# Editing a nanobody against universal stress protein YxiE

The target was universal stress protein YxiE from Nitrososphaerota.

Target sequence: MVGKISKILVPLDGSSNSFRGLDMAIHMARESHSTITGIYILGITKPRTNDPITPVEKILLEHAQKIMKKAKLKAAKKGIVFFDRVSYGDEGKRIVEIADKNNFDMIVIGSRGMGAAKEMFLGSTSNYVLHKSKKPVLIAK

Starting nanobody, numbered sequentially along the chain: QLQLVESGGGLVQAGGSMRLSCAASRNTANFLVGWHRQAPGKQRELVAKIARGIISYADSVKGRFTISRDNTKNTVYLQMNSLKVEDTAVYYCAATPARANPPYWGQGTQVTVSS

Co-folded model of the target and the binder:
């Protein structure tokens, strides 16, 4: 039995699978009156202190921002409060860490991301999150 | 660290088509990947590039060449249509990381367009 759900974490990477995860989370948020936090993990190392943003990094960040804007609009059209977050690092580890430390009630994640082979049941990020998260995890197919 | 292997080059008649492949040893989703070419006696020039939100082409190949990516195979393609003798060059794949220069380069693949 799921307890009271107020905060839902949705990892996004721009793939159709991640957006199916968002759609499922929006449906659940409407029923439970939850907020959604969308998170995009930029899978590169965090820049060192005082490192300038490189041209390639700027392109990647702008891409992340476009995905988050699209996601925020989709949630807003359904009356759902959506917070966007862009972070650096290992995708699976960061998702689990954020869900725990920010007291999310559940994670809704697509079964595969941008780079996973289609014959895989779960992509590497989804598999890691499923096995390591102490929060409820919903896999959207 | 990152290895790039080009393939698909060879001899083709003018007006023909050819597809080049750039296979990466690991995921390049957070790299800017480009195709460059170097004709005899000329400087290496960028032909096409792809990053997440951006695809762009040199003016000399617009409408004839298409860059694309297969995320499941860690491979970037260059489809070359309506080939001209002037397209004869060694074609190189390059992947530029978000952090630190320089780019990673492949060994190149020869494309020869005959009349």
């Amino acid at each position: 039995m799921v307890g009271k759900i107020s905060k839902i974490l949705v990892p996004l990477d721009g793939s159709s699978n991640s957006f199916r995860g968002l759609d499922m989370a929006i449906h659940m948020a409407r029923e439970s009156h939850s907020t959604i936090t969308g998170i995009y993990i930029l899978g590169i190392t965090k820049p060192r202190t005082n490192d300038p943003i490189t041209p390639v990094e700027k392109i990647l960040l702008e891409h992340a921002q476009k995905i988050m804007k699209k996601a925020k609009l989709k949630a807003a059209k359904k009356g759902i409060v959506f917070f966007d977050r862009v972070s650096y690092g290992d995708e699976g580890k960061r998702i689990v860490e954020i869900a725990d430390k920010n007291n999310f009630d559940m994670i809704v994640i697509g079964s595969r991301g941008m780079g996973a082979a289609k014959e895989m049941f779960l992509g590497s990020t989804s598999n890691y999150v499923l096995h390591k998260s102490k929060k409820p995890v919903l896999i959207a197919k | 660290q990152l290895q790039l292997v080009e393939s698909g080059g060879g001899l083709v008649q003018a007006g023909g088509s050819m597809r080049l492949s750039c296979a990466a040893s690991r995921n390049t989703a957070n790299f800017l990947v480009g195709w460059h070419r170097q004709a005899p006696g000329k400087q290496r020039e960028l032909v096409a590039k792809i990053a997440r939100g951006i695809i762009s082409y040199a003016d000399s190949v617009k409408g004839r060449f298409t860059i694309s990516r297969d995320n499941t195979k860690n491979t970037v393609y260059l489809q070359m249509n309506s080939l001209k003798v002037e397209d004869t060059a060694v074609y190189y794949c390059a992947a530029t990381p978000a952090r630190a220069n320089p780019p990673y380069w492949g060994q190149g693949t020869q494309v020869t367009v005959s009349s």

All structures and effects on binding were predicted by computer rather than measured.

## Variant 1: N101→I

Binder N101, in CDR3, had no stable contact with the target. Changing it to isoleucine had a strongly negative predicted effect, so the starting nanobody remained the parent sequence.

The variant could not be placed reliably on the target. Contacts did not explain this, though a hydrophobic, β-branched residue may have disturbed the loop's shape.

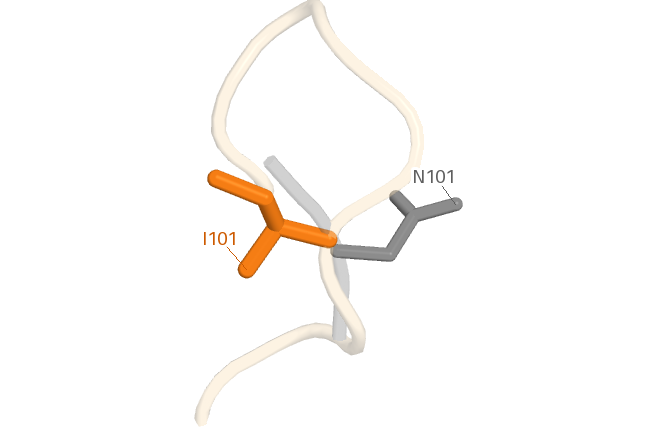
N101→I, with the old side chain gray and the new one orange; target residues, blue in close-ups, are too distant to appear here. These views use one predicted model apiece and draw its polar contacts as dashes; the text goes by what most predictions agree on, which may be fewer bonds.

## Variant 2: A51→L and G53→H

In the binder's CDR2, A51 rested against target I59, while G53 only grazed target I59 and H63. The predicted effect was positive, and this variant became the parent sequence.

L51 reached V56, I59 and L60 on the target helix, and H53 met target loop residue M114. The pose shifted, and binder R52 gained hydrogen bonds to the backbone of target L42 and G43. In CDR1, L32 moved from target V56 to I59, and N30 lost target I44 and L60. Fuller coverage of the hydrophobic helix face probably helped, although neither edit was tried alone.

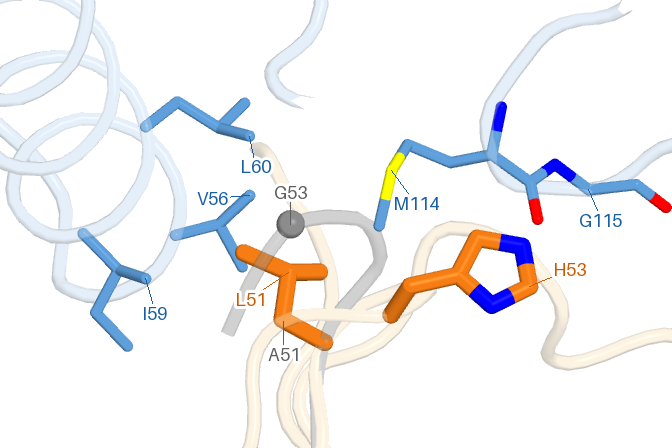
A51→L and G53→H with target V56, I59, L60, M114 and G115.

## Variant 3: R52→K and R99→G

Besides making those hydrogen bonds, binder R52 lay against target L60. R99, in CDR3, formed a salt bridge with target E57, hydrogen-bonded to the T45 backbone and touched P47. Replacing both arginines had a negative predicted effect.

K52 merely brushed target L42 and G43, and G99 hardly reached target T54. Lysine lacks arginine's broad, flat array of hydrogen-bond donors, and glycine has no side chain, so either loss could have mattered.

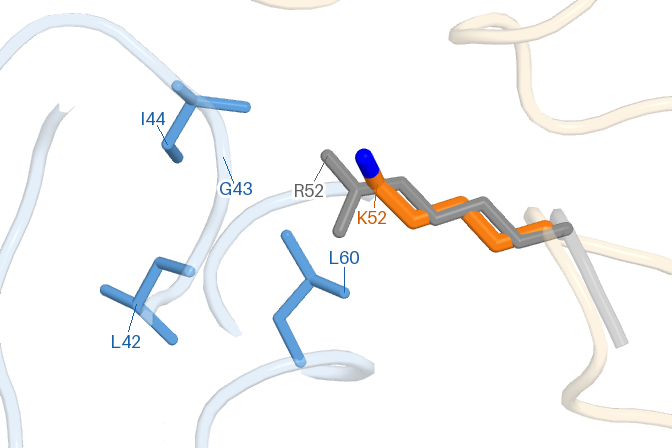
R52→K with target L42, G43, I44 and L60.

## Variant 4: A98→V and R99→S

Binder A98, in CDR3, touched target V56 and made a backbone hydrogen bond to T54, while binder R99 engaged target T45, P47 and E57. The predicted effect was roughly neutral, leaving the parent sequence unchanged.

V98 kept the hydrogen bond and leaned on target I44, but S99 only skimmed T54. Either the R99 salt bridge was dispensable or valine's packing made up for its loss.

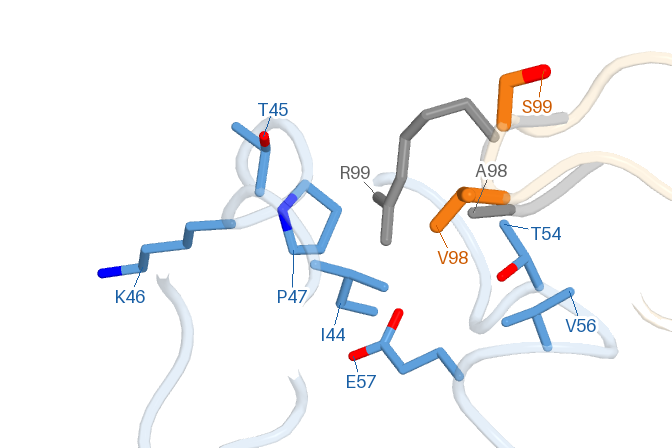
A98→V and R99→S with target I44, T45, P47, T54, V56 and E57.

## Variant 5: L51→V and T96→I

Binder L51 covered target V56, I59 and L60, whereas T96 in CDR3 lightly touched target P55 and V56. Together, the edits had a negative predicted effect.

V51 held only I59, and I96 scarcely met V56. Binder R52 gained a salt bridge with target E91, and binder I54 reached target L60, but these apparently did not offset the reduced packing at position 51.

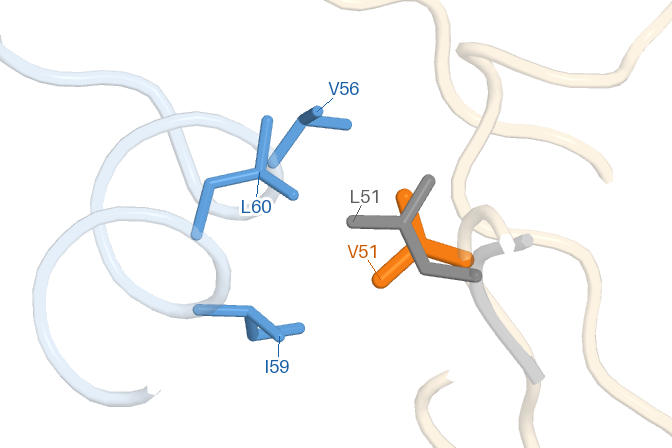
L51→V with target V56, I59 and L60.

## Variant 6: S56→D

Binder S56, in CDR2, made no lasting contact with the target. Aspartate was about neutral in the prediction and was not kept. It found no partner either, so the added charge probably faced solvent.

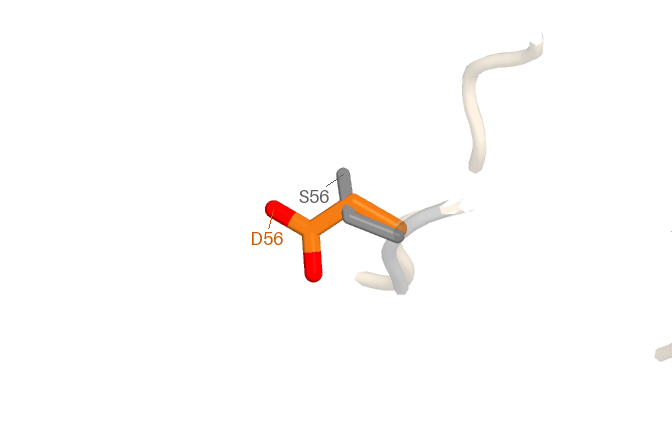
S56→D, with no target residue near enough to draw.

## Variant 7: L51→V

This time binder L51, which spanned target V56, I59 and L60, was edited alone. The predicted effect was negative.

V51 again contacted only I59. Binder R52 gained the salt bridge with target E91 but lost its hydrogen bond to G43. Valine is also hydrophobic, so leucine's advantage likely lay in its longer reach across the helix.

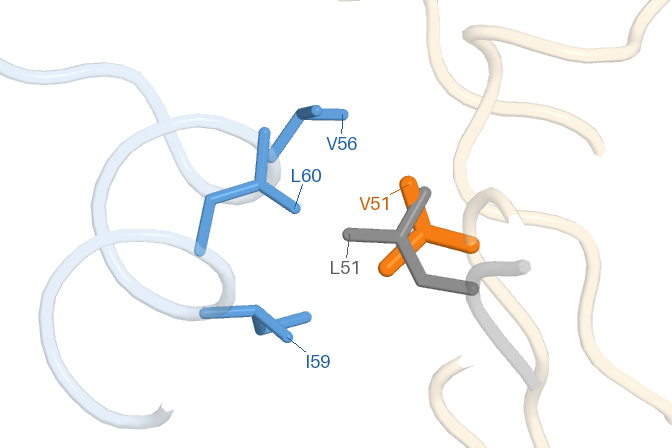
The single edit L51→V beside target V56, I59 and L60.

## Variant 8: N30→K

Since the pose shift, binder N30 in CDR1 had lacked a steady partner. Lysine made essentially no predicted difference and was not adopted. K30 just grazed target G43, presumably too lightly to matter.

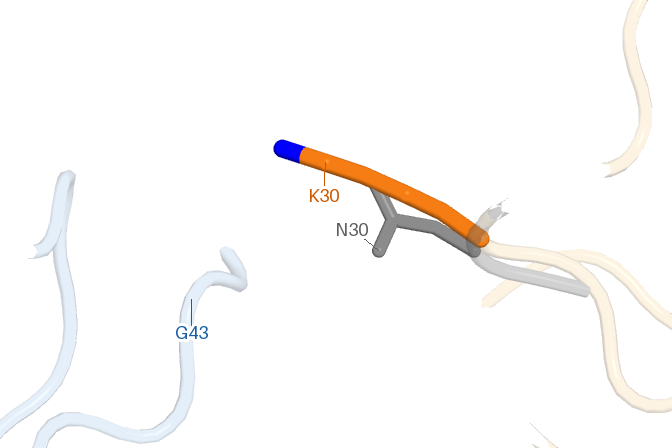
N30→K with target G43.

## Variant 9: K49→V and H53→I

In CDR2, binder K49 brushed target I59 and binder H53 sat against target M114. For this pair, the predicted effect was strongly negative.

No reliable pose emerged. Isoleucine may have fitted the M114 loop less well than a flat, polar ring, or valine may have altered the base of CDR2. The two causes could not be separated.

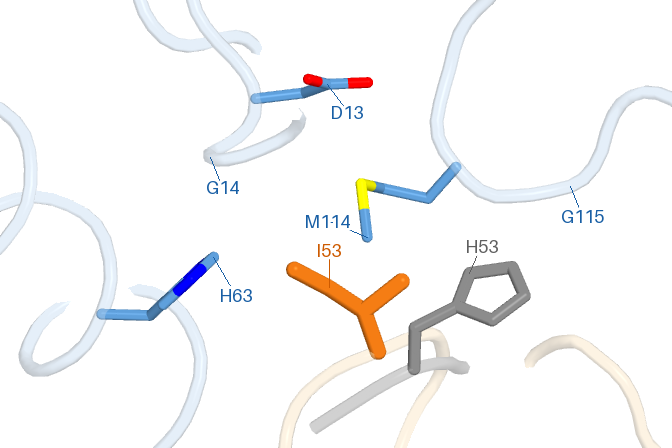
H53→I with target D13, G14, H63, M114 and G115.

## Variant 10: I54→Q and A98→V

Binder I54, in CDR2, pressed against I59 and H63 of the target helix, and binder A98 contacted target T54 and V56. The edits produced a large negative predicted effect.

The binder's placement became uncertain. Because A98→V had been tolerated alongside R99→S, the likelier cause was polar glutamine at a hydrophobic contact, though that edit was never isolated.

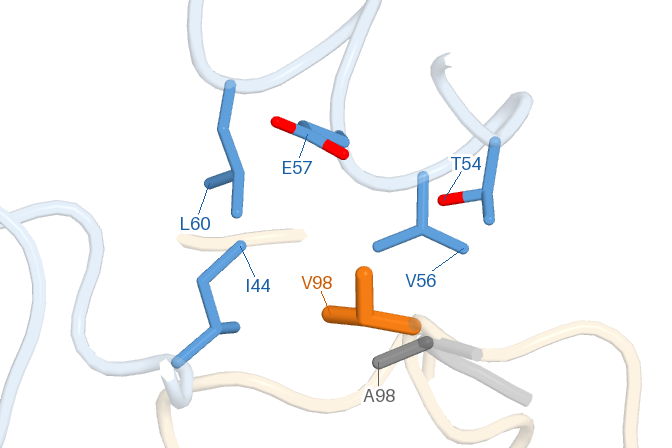
A98→V with target I44, T54, V56, E57 and L60.

## Variant 11: L32→W

Binder L32, in CDR1, lay against target I59. With tryptophan there, the predicted effect was sharply negative.

The complex could not be modelled with confidence. Binder L51 and I54 already crowded around I59, so there was probably little room for an indole ring.

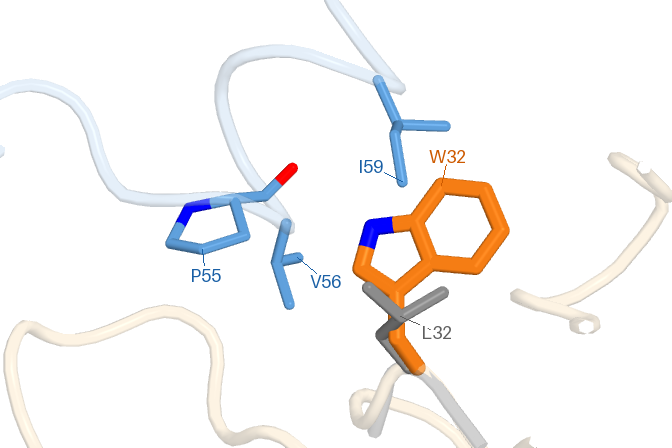
L32→W with target P55, V56 and I59.

## Variant 12: K49→Y

Binder K49 had only glancing contact with target I59. The predicted effect of tyrosine was close to neutral, and the parent sequence stood.

Y49 settled more fully against I59. This position evidently had room for a ring, but more packing on an already well-covered residue seemed to add little.

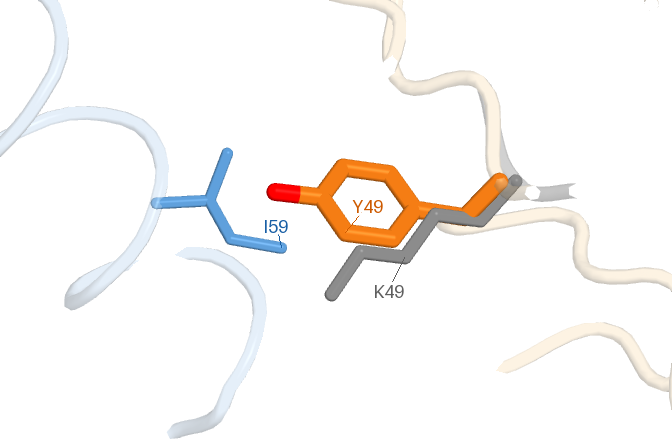
K49→Y with target I59.

## Variant 13: L51→V and H53→K

Binder L51 contacted target V56, I59 and L60, and binder H53 contacted target M114. The prediction came out negative.

V51 once more retained only I59. K53 formed a salt bridge with target D13, binder R52 formed one with target E91, and binder I54 reached target L60. The new charge pairs apparently could not replace leucine's packing, perhaps because exposed salt bridges compete with water.

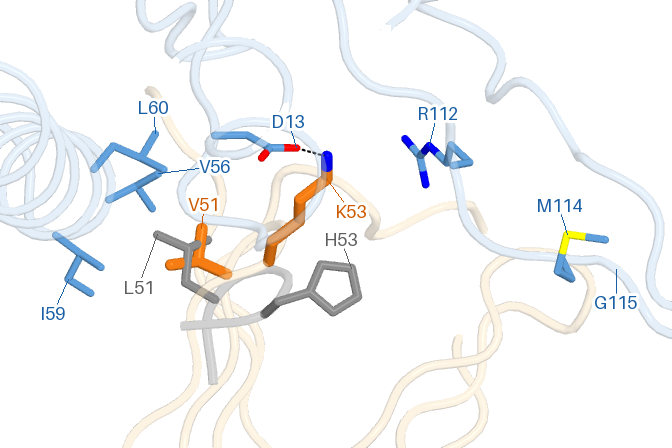
L51→V and H53→K with target D13, V56, I59, L60 and M114.

## Variant 14: A100→N

Binder A100, in CDR3, sat just within reach of target T54. Asparagine had a negligible predicted effect and was not carried forward. N100 made no consistent contact, suggesting that the original one contributed little.

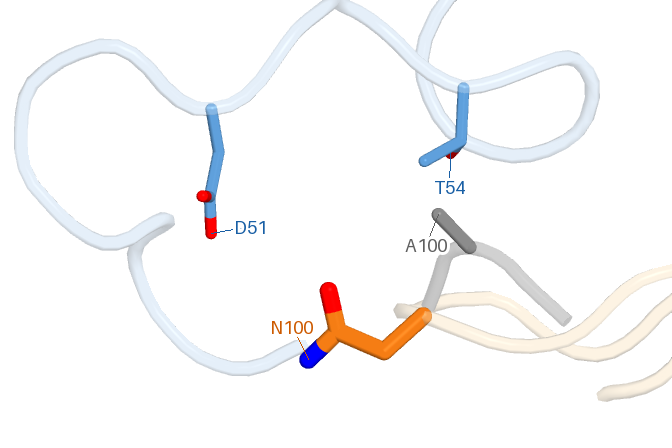
A100→N with target D51 and T54.

## Variant 15: R52→L

Binder R52 hydrogen-bonded to the backbone of target L42 and G43 and rested on L60. Leucine's predicted effect was strongly negative.

No dependable pose was found. A leucine side chain cannot donate hydrogen bonds to backbone carbonyls, so the edit likely removed an anchor. That reading also fitted variant 3, where lysine failed to keep those bonds.

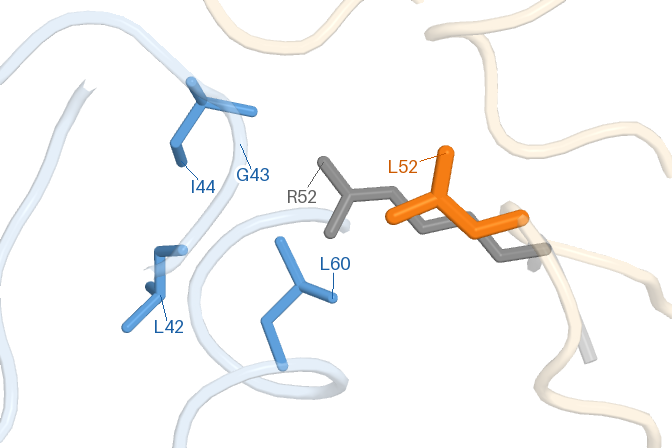
R52→L with target L42, G43, I44 and L60.

## Variant 16: P102→T

Binder P102, in CDR3, had no persistent target contact. Threonine had a positive predicted effect, and the edit joined the parent sequence.

T102 made no steady contact either, so contacts did not account for the gain. Removing proline's backbone constraint may have let CDR3 settle more favorably.

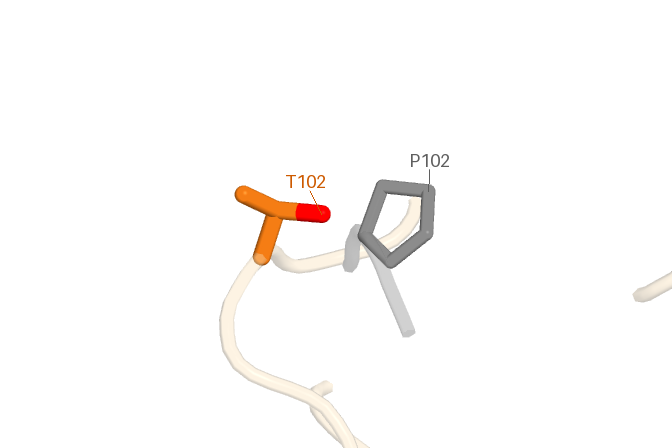
P102→T, with no target residue near enough to draw.

## The resulting design

The best design combined A51→L, G53→H and P102→T, with a strongly positive predicted effect relative to the start and a confidently modelled interface.

Final sequence: QLQLVESGGGLVQAGGSMRLSCAASRNTANFLVGWHRQAPGKQRELVAKILRHIISYADSVKGRFTISRDNTKNTVYLQMNSLKVEDTAVYYCAATPARANTPYWGQGTQVTVSS

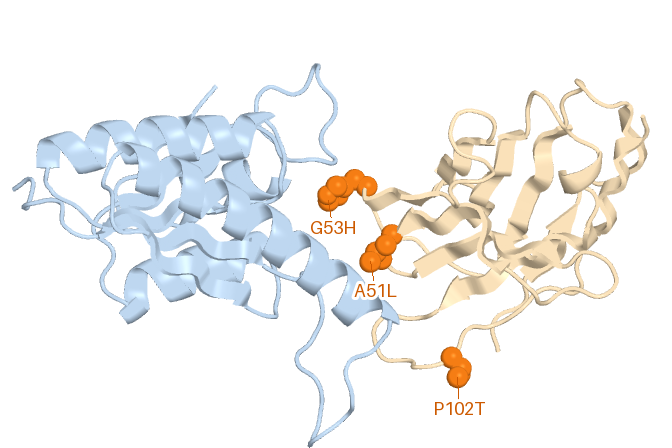
The whole final complex, with the target pale blue, the binder pale orange and the side chains that differ from the start as orange spheres.

## What this target wants from a binder

The predictions favored aliphatic side chains around the target's V56, I59 and L60 helix face: binder L32, I54 and especially L51, which reached all three. Beside that patch, they favored arginine at binder position 52 to bond with the target's L42 and G43 backbone. Binder H53 met target M114, though its own contribution was never isolated.

In CDR3, A98 contacted target I44, T54 and V56, and R99 met target P47 and E57, but a valine and serine pair did about as well. Threonine was preferred to proline at binder position 102, while the single edits at 30, 49, 56 and 100 changed little.

The predictions argued against shortening binder L51, putting a bulky ring at 32 or removing the hydrogen-bond donors at 52. On the weaker evidence of paired edits, they also disfavored glutamine at 54 and the combination of V49 with I53. Isoleucine at 101 was strongly disfavored too, so a CDR3 residue without target contacts was not necessarily free to change.